# Mutating a nanobody against a NIPSNAP domain protein

The surface covered by this nanobody ran along a helix, through a loop and onto a strand, offering both hydrophobic side chains and exposed backbone. It belonged to a NIPSNAP domain-containing protein from Chloroflexota. Every structure and every effect on binding described here came from a prediction model's assessment of the interface, and none was measured.

Target sequence: MLFMLKETWPTKSSVDVGKVAVQILSMPLPSYVKMYGPFVTLGGDGIKVYTVYDAEKGHEEEWHKELMKQQAEHFGIEGFKSSVEVVLSVQDALPLVGLSL

Starting nanobody: QVQLQESGGGLVQAGGSLRLSCAASGTTDNILVMGWYRQAPGKERELVAGILASGIPGYADSVKGRFTISRDNAKNTVYLQMNSLKPEDTAVYYCAVRLQNLGEDSNGFKYWGQGTQVTVSS

Computed backbone of the complex, before any changes:
């Protein structure tokens, strides 16, 4: 199952976000999860980060809860925003609308 | 591929200082975080300190105020300055990295050094 993590914060919050990122990125990634990215875009208004996680079948709920717990570690950081979405590959999505690759 | 080489361990009296070094070589431009971990006999390996590519550091509560992690980007080297050492700091210290996965490495898996022994005598 593919999870899209989107994170945004104002540049002035980068040190506080970075301290949480050290803790998260320094933990072992579970063997049932693959991480792609993070991918970063920068602007005058702040930072936006995209990360894709691929959780193995049977571990989807467990990983989703862990991602939400990790986002909760950012509580109190000024202007920090995040969202977690379940997304589909093109190969999985097209049959739902009667198409194929 | 990243190769890590630790150095700077040794025997020191309580209250003393040591500086650990970790030199990274190979494909180092996709390192997200470099960290120091330690493992005491009979215990699980634990995070001591980490530093992001941006230079932002983070510390375990047990070492805050005593240990400082720093990075020399020109040398691809990370340092752990350990001050006010205690017998409880006795462990094998490991350097590790996490890589960004850009599509070629599916796990962003950490690479580990061989470890360096730190022994703090009372």
């Amino acid at each position: 199952m593919l999870f899209m993590l989107k994170e945004t914060w104002p540049t002035k919050s980068s040190v506080d976000v970075g301290k949480v990122a050290v803790q998260i990125l320094s933990m072992p990634l579970p063997s049932y999860v693959k991480m792609y990215g993070p991918f970063v875009t920068l602007g005058g208004d702040g930072i936006k980060v995209y990360t894709v996680y691929d959780a193995e079948k049977g571990h989807e709920e467990e990983w989703h809860k862990e991602l939400m717990k990790q986002q909760a570690e950012h509580f109190g950081i000024e202007g920090f925003k995040s969202s977690v979405e379940v997304v589909l590959s093109v190969q999985d999505a097209l049959p739902l609308v009667g198409l194929s690759l | 591929q990243v190769q890590l080489q630790e150095s700077g361990g040794g025997l020191v009296q309580a209250g003393g200082s040591l500086r650990l070094s970790c030199a990274a070589s190979g494909t180092t431009d996709n390192i997200l975080v470099m960290g120091w971990y330690r493992q005491a006999p009979g215990k699980e390996r634990e995070l001591v300190a980490g530093i992001l590519a941006s230079g932002i550091p983070g510390y375990a509560d047990s070492v805050k105020g005593r240990f400082t992690i720093s990075r020399d980007n020109a040398k691809n080297t990370v340092y752990l300055q350990m001050n006010s050492l205690k017998p409880e700091d006795t462990a094998v210290y490991y350097c590790a990295v996490r890589l960004q996965n850009l599509g070629e490495d599916s796990n962003g898996f950490k690479y580990w050094g061989q470890g360096t022994q730190v022994t703090v005598s009372s």

Residues are numbered sequentially along each chain, without an antibody numbering scheme. All mutations were in the nanobody, and each candidate was built from and compared with the reference, the best design up to that point.

Candidate 1. S106G and N107D altered CDR3, where Ser106 had grazed target Lys34 and Met35, and Asn107 target Leu29 and Val33. The pair was superior by the score and became the reference. Gly106 made no steady contact and Asp107 only brushed target Lys34, so direct contacts did not explain the gain.

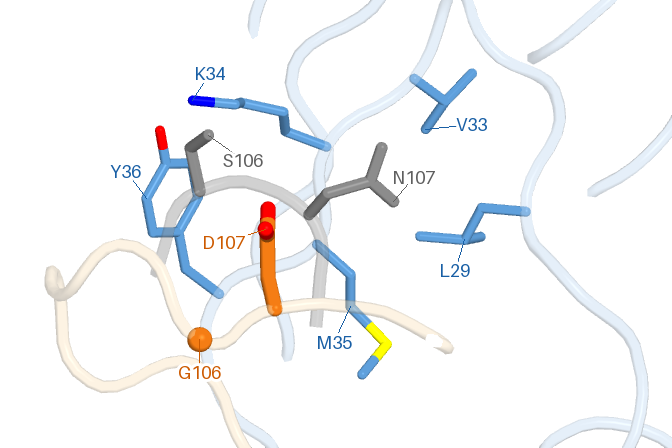
S106G and N107D near target Leu29 and Val33 to Tyr36, with old side chains gray, new ones orange and target residues blue. The close-ups each come from a single predicted structure, whose polar contacts are dashed; the text goes by what most predictions agree on, which may be fewer bonds.

Candidate 2. L102S replaced a CDR3 leucine that had rested against target Phe39. The score was essentially unchanged, and the reference stayed. Ser102 hydrogen-bonded to the target's Met35 backbone, while binder Asn101 lost its own bond there. The new polar contact may have offset what was lost.

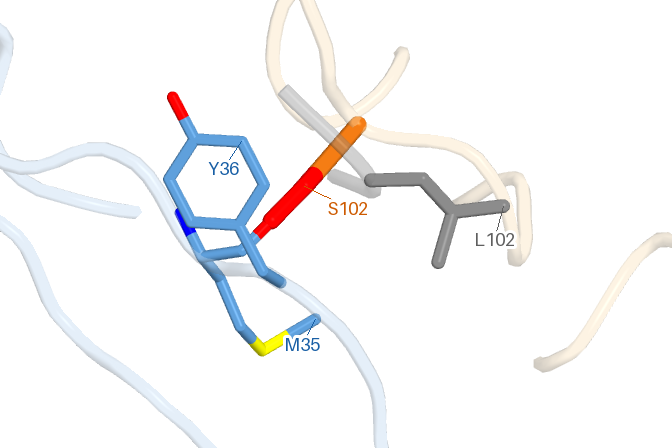
L102S with target Met35 and Tyr36, the old binder overlaid on the new pose.

Candidate 3. I51P and G58I changed two CDR2 residues lying loosely against target Val22, with Gly58 also near Gln23. This candidate proved far inferior, and the model could not place it confidently. Proline may have distorted the binder's backbone, or isoleucine crowded the target helix.

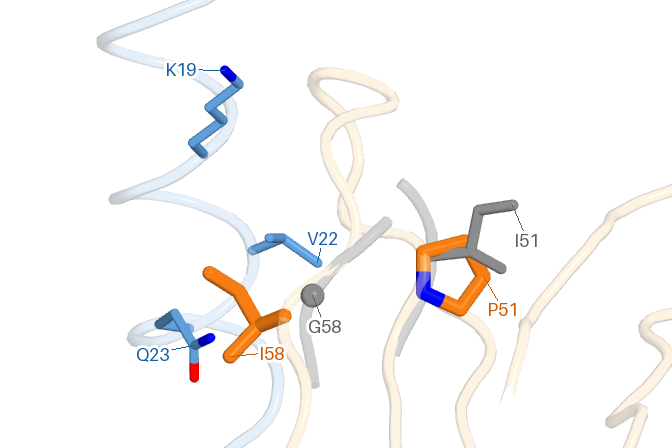
I51P and G58I overlaid on the earlier pose, with target Lys19, Val22 and Gln23.

Candidate 4. R98N and D107Q both fell in CDR3. Arg98 had packed against target Leu25 and hydrogen-bonded to the Leu25 and Met27 backbone, while Asp107 had skimmed Lys34. By the score the result was far inferior, with no reliable pose. Asparagine was probably too short to replace arginine's bonds, although neither mutation was tested alone.

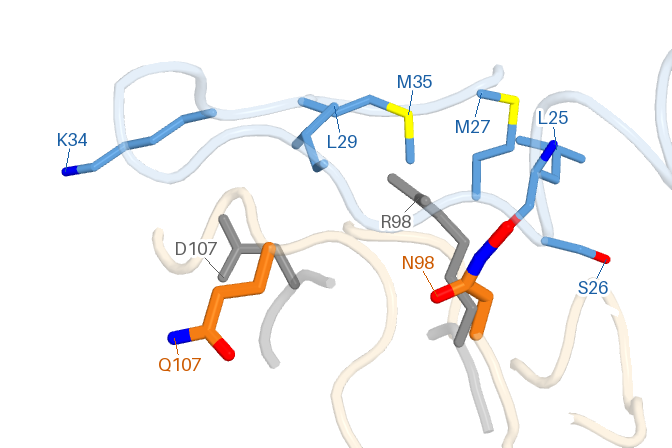
R98N and D107Q with target Leu25, Ser26, Met27, Leu29, Lys34 and Met35.

Candidate 5. I56F enlarged a CDR2 residue lying on target Gly18 and Lys19, and F109I shrank a CDR3 residue covering target Leu25 through Pro28. Together they were greatly inferior and left the binding mode uncertain. A rigid ring may have fitted poorly against the helix, though the loss could have come from either site.

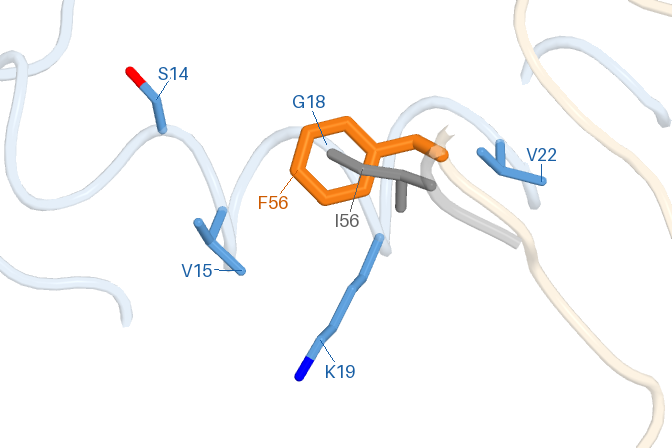
I56F with target Ser14, Val15, Gly18, Lys19 and Val22.

Candidate 6. L32S replaced the CDR1 leucine that had packed against target Pro38, and G103P a CDR3 glycine just touching target Tyr36. The score rated the pair far inferior, and no convincing pose emerged. Lost hydrophobic packing and a stiffened loop were both plausible causes.

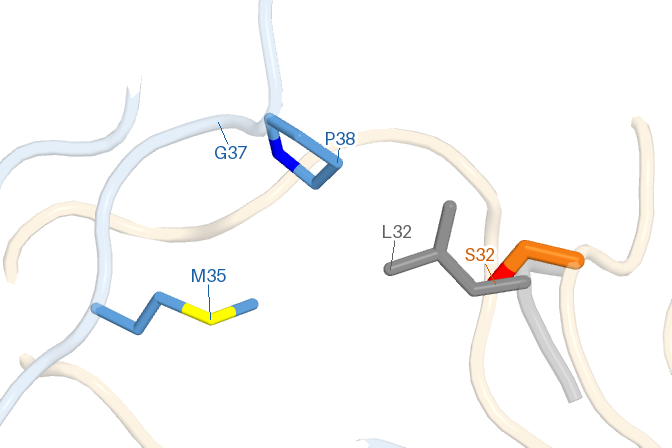
L32S overlaid on the earlier pose, with target Met35, Gly37 and Pro38.

Candidate 7. F109R put a flexible, charged side chain in place of the CDR3 ring covering target Leu25 through Pro28. It was superior by the score and was carried forward. Arg109 itself held no steady contact, but binder Gly103 and Gly106 gained backbone hydrogen bonds to target Met35 and Val33. The swap may have let CDR3 settle along the strand.

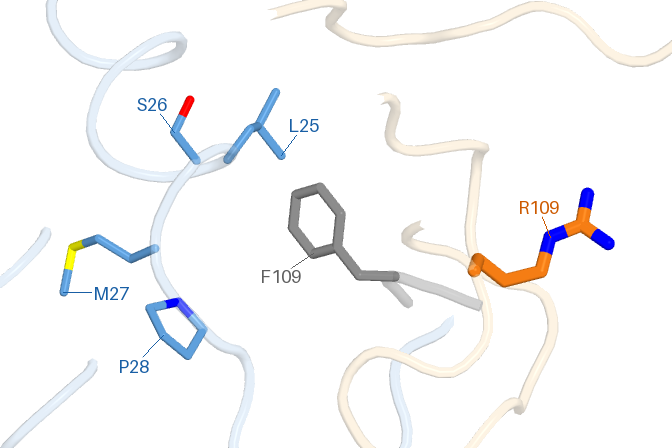
F109R with target Leu25, Ser26, Met27 and Pro28.

Candidate 8. P57T and G58N changed neighbouring CDR2 residues, both of which had grazed target Val22, with Pro57 also near Lys19. The outcome was far inferior. Asn58 packed against both target residues and bonded to the Lys19 backbone, but the pose shifted and the binder's Gly103 and Gly106 bonds disappeared. The added bulk may have displaced the nanobody.

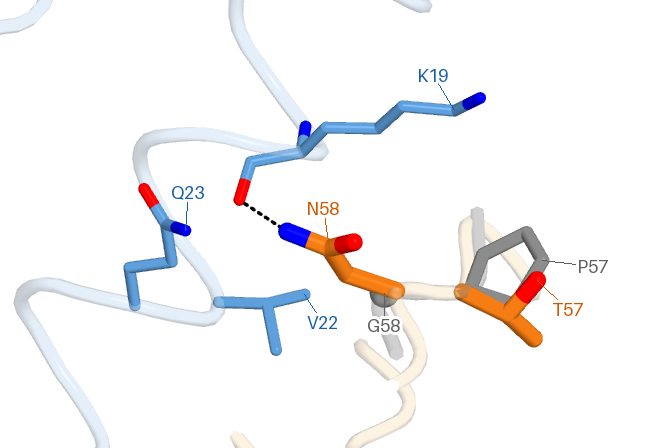
P57T and G58N with target Lys19, Val22 and Gln23.

Candidate 9. L52Y and Q100W introduced large aromatics. In CDR2, Leu52 had nestled against target Gly18, Ala21 and Val22; in CDR3, Gln100 had touched target Gly37 and Phe39 and hydrogen-bonded to the Pro38 backbone. The candidate came out vastly inferior, without a trustworthy pose. Either ring may have been too large for its site.

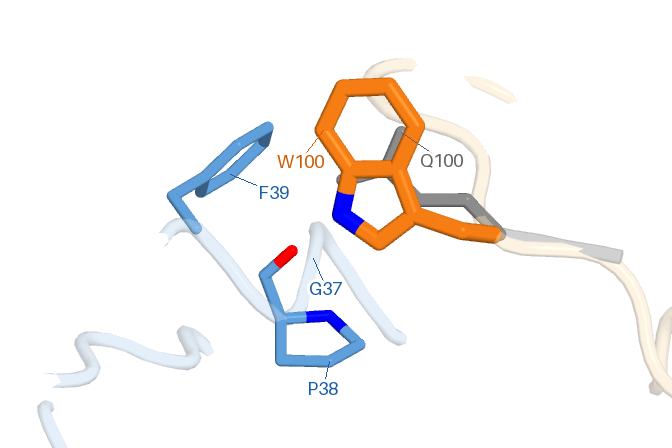
Q100W overlaid on the earlier pose, with target Gly37, Pro38 and Phe39.

Candidate 10. G58N was tried alone, at the CDR2 glycine that had lightly touched target Val22. By the score it was far inferior. Asn58 again engaged target Lys19 and Val22, and the bonds from binder Gly103 and Gly106 again vanished. This mutation was thus enough for a large loss, suggesting little room for a side chain here.

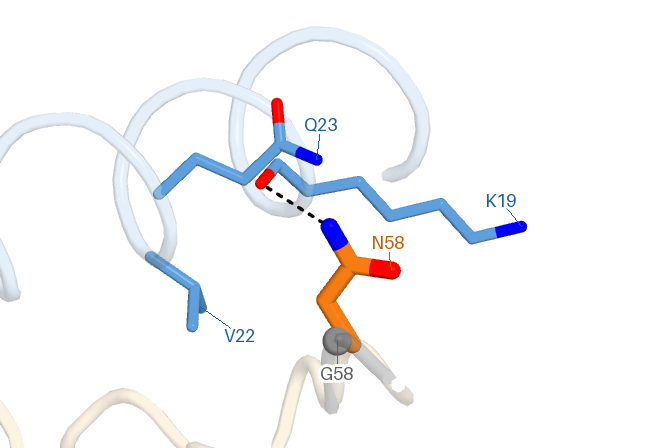
G58N with target Lys19, Val22 and Gln23.

Candidate 11. L32I in CDR1 came with E104D, D107S and R109Y in CDR3. Leu32 had rested on target Pro38, and Glu104 had skimmed target Val33 through Met35. Asp107 had by now packed against target Pro28 and Leu29, bonding to the latter's backbone, while Arg109 had no stable partner. The combination was far inferior. Ile32 additionally reached target Leu25, but Ser107 only brushed the strand, and Asp104 and Tyr109 held nothing steadily. A weakened CDR3 grip was the likely cause.

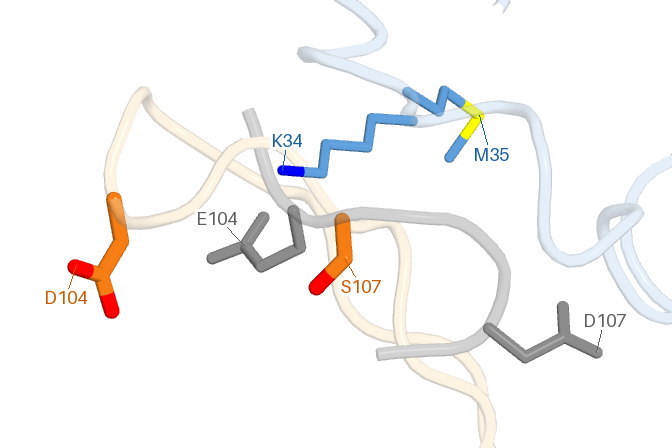
E104D and D107S with target Lys34 and Met35, the old binder overlaid on the new pose.

Candidate 12. P57T alone replaced the CDR2 proline at the edge of target Lys19 and Val22. The score judged it inferior. Thr57 kept the same faint contacts, so the interface offered no explanation; proline's rigidity may have helped shape the loop.

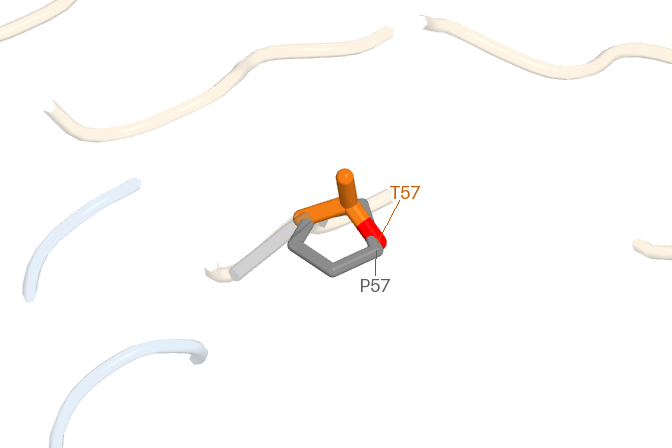
P57T, with no target residue close enough to draw.

Candidate 13. N101H changed a CDR3 residue that had packed against target Met35 and shared a backbone hydrogen bond with Gly37. A far inferior design resulted. His101 kept that bond but lost the packing, and binder Gly103 and Gly106 let go of the strand. The ring probably fitted less well than the compact amide.

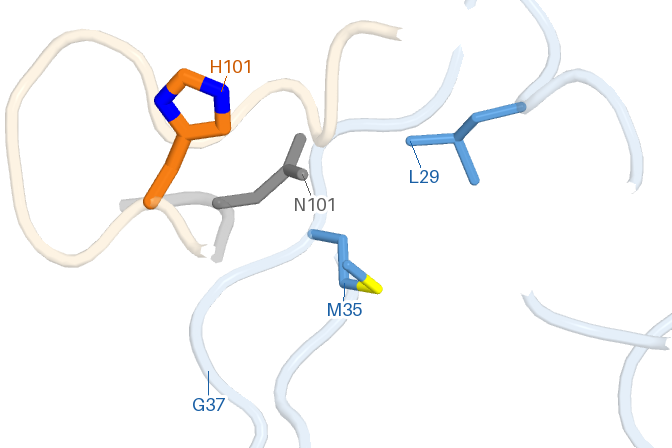
N101H with target Leu29, Met35 and Gly37.

Candidate 14. G103E and D107E placed two glutamates in CDR3, where Gly103 had bonded to the target's Met35 backbone and Asp107 had held target Pro28 and Leu29. This pair scored as far inferior. Glu103 merely brushed target Tyr36, and Glu107 had no lasting contact. The longer side chains may have disturbed the loop's shape.

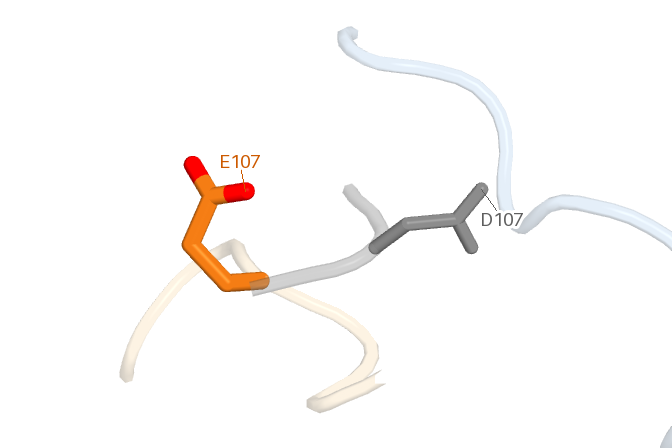
D107E, with the old binder overlaid on the new pose and no target residue close enough to draw.

Candidate 15. L32I, V33L, P57T and K110L spanned all three CDRs. Leu32 had touched target Pro38, Val33 target Leu25, and Pro57 the edge of the helix, while Lys110 had bonded to the target's Ser26 backbone. Superior by the score, this became the reference. Ile32 added target Leu25, Leu33 covered target Val22, Leu25 and Ser26, and Leu110 met target Pro28; Thr57 stayed peripheral. Broader hydrophobic packing probably outweighed the loss of the binder's Gly103 and Gly106 bonds. No single mutation could be credited, and P57T had been inferior alone.

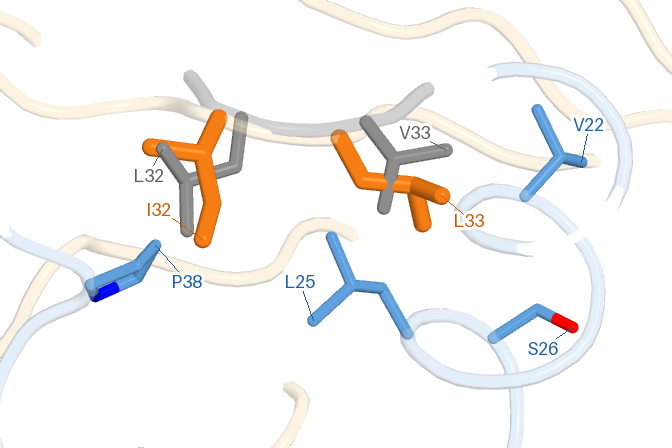
L32I and V33L with target Val22, Leu25, Ser26 and Pro38.

Candidate 16. G50F and I56Y added rings to CDR2, where Gly50 had grazed target Val22 and Ile56 had lain on target Gly18 and Lys19. The score placed it as far inferior, and its pose was unresolved. As in candidate 5, crowding against the helix was plausible but unproven.

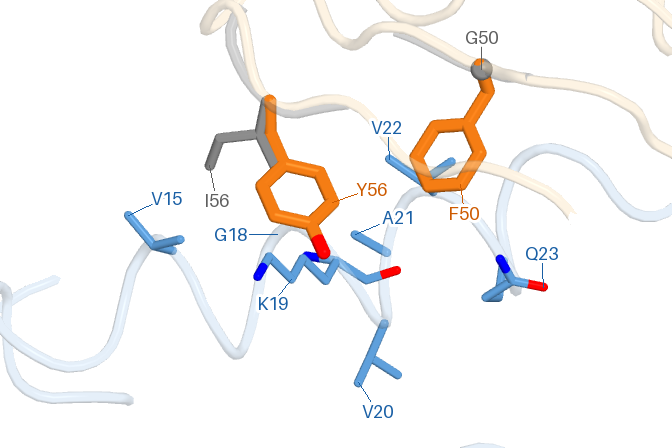
G50F and I56Y overlaid on the earlier pose, with target Val15 and Gly18 to Gln23.

Candidate 17. E104P replaced a CDR3 glutamate that had no steady contact with the target. It was superior by the score and was kept. Pro104 made no steady contact either, and binder Asn101 lost its packing on target Met35. Contacts did not explain the gain, but proline may have steadied the loop.

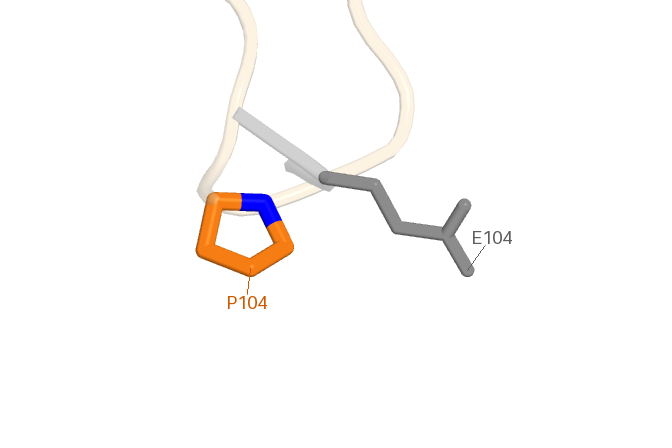
E104P, with no target residue close enough to draw.

Candidate 17 was the best design overall, far superior to the start by the score and with a confidently predicted interface. It carried L32I, V33L, P57T, E104P, S106G, N107D, F109R and K110L.

Final nanobody: QVQLQESGGGLVQAGGSLRLSCAASGTTDNIILMGWYRQAPGKERELVAGILASGITGYADSVKGRFTISRDNAKNTVYLQMNSLKPEDTAVYYCAVRLQNLGPDGDGRLYWGQGTQVTVSS

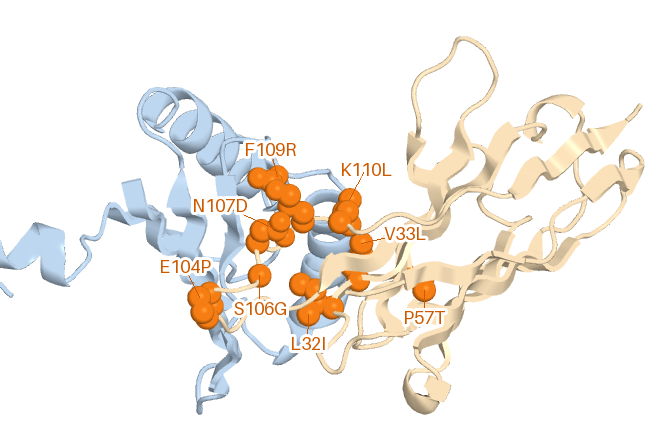
The final complex, with the target pale blue, the binder pale orange and side chains differing from the start as orange spheres.

For this target, the predictions favored aliphatic side chains on the hydrophobic surface. Binder Ile32, Leu33, Leu52 and Ile56 covered the helix from target Gly18 to Ser26, with Ile32 also reaching Pro38. Binder Leu110 covered target Pro28, and framework Tyr37 and Leu47 met target Ser26. Leu102 touched target Phe39, but serine served about equally well.

On the exposed backbone, the predictions favored polar partners of suitable reach. Binder Arg98 bonded to target Leu25 and Met27, Gln100 to Pro38, and Asn101 to Met35 and Gly37. In the final model, binder Asp107 paired its backbone with target Met35, and Arg109 bonded to target Leu29, Pro30, Ser31 and Val33. Proline was preferred to glutamate at binder position 104.

The clearest things to avoid in the predictions were asparagine in place of binder Gly58 and histidine in place of Asn101. Aromatics at binder positions 50, 52, 56 and 100, and replacements of Arg98, Gly103 or Asp107, also looked unfavorable, though these were only tested alongside other mutations.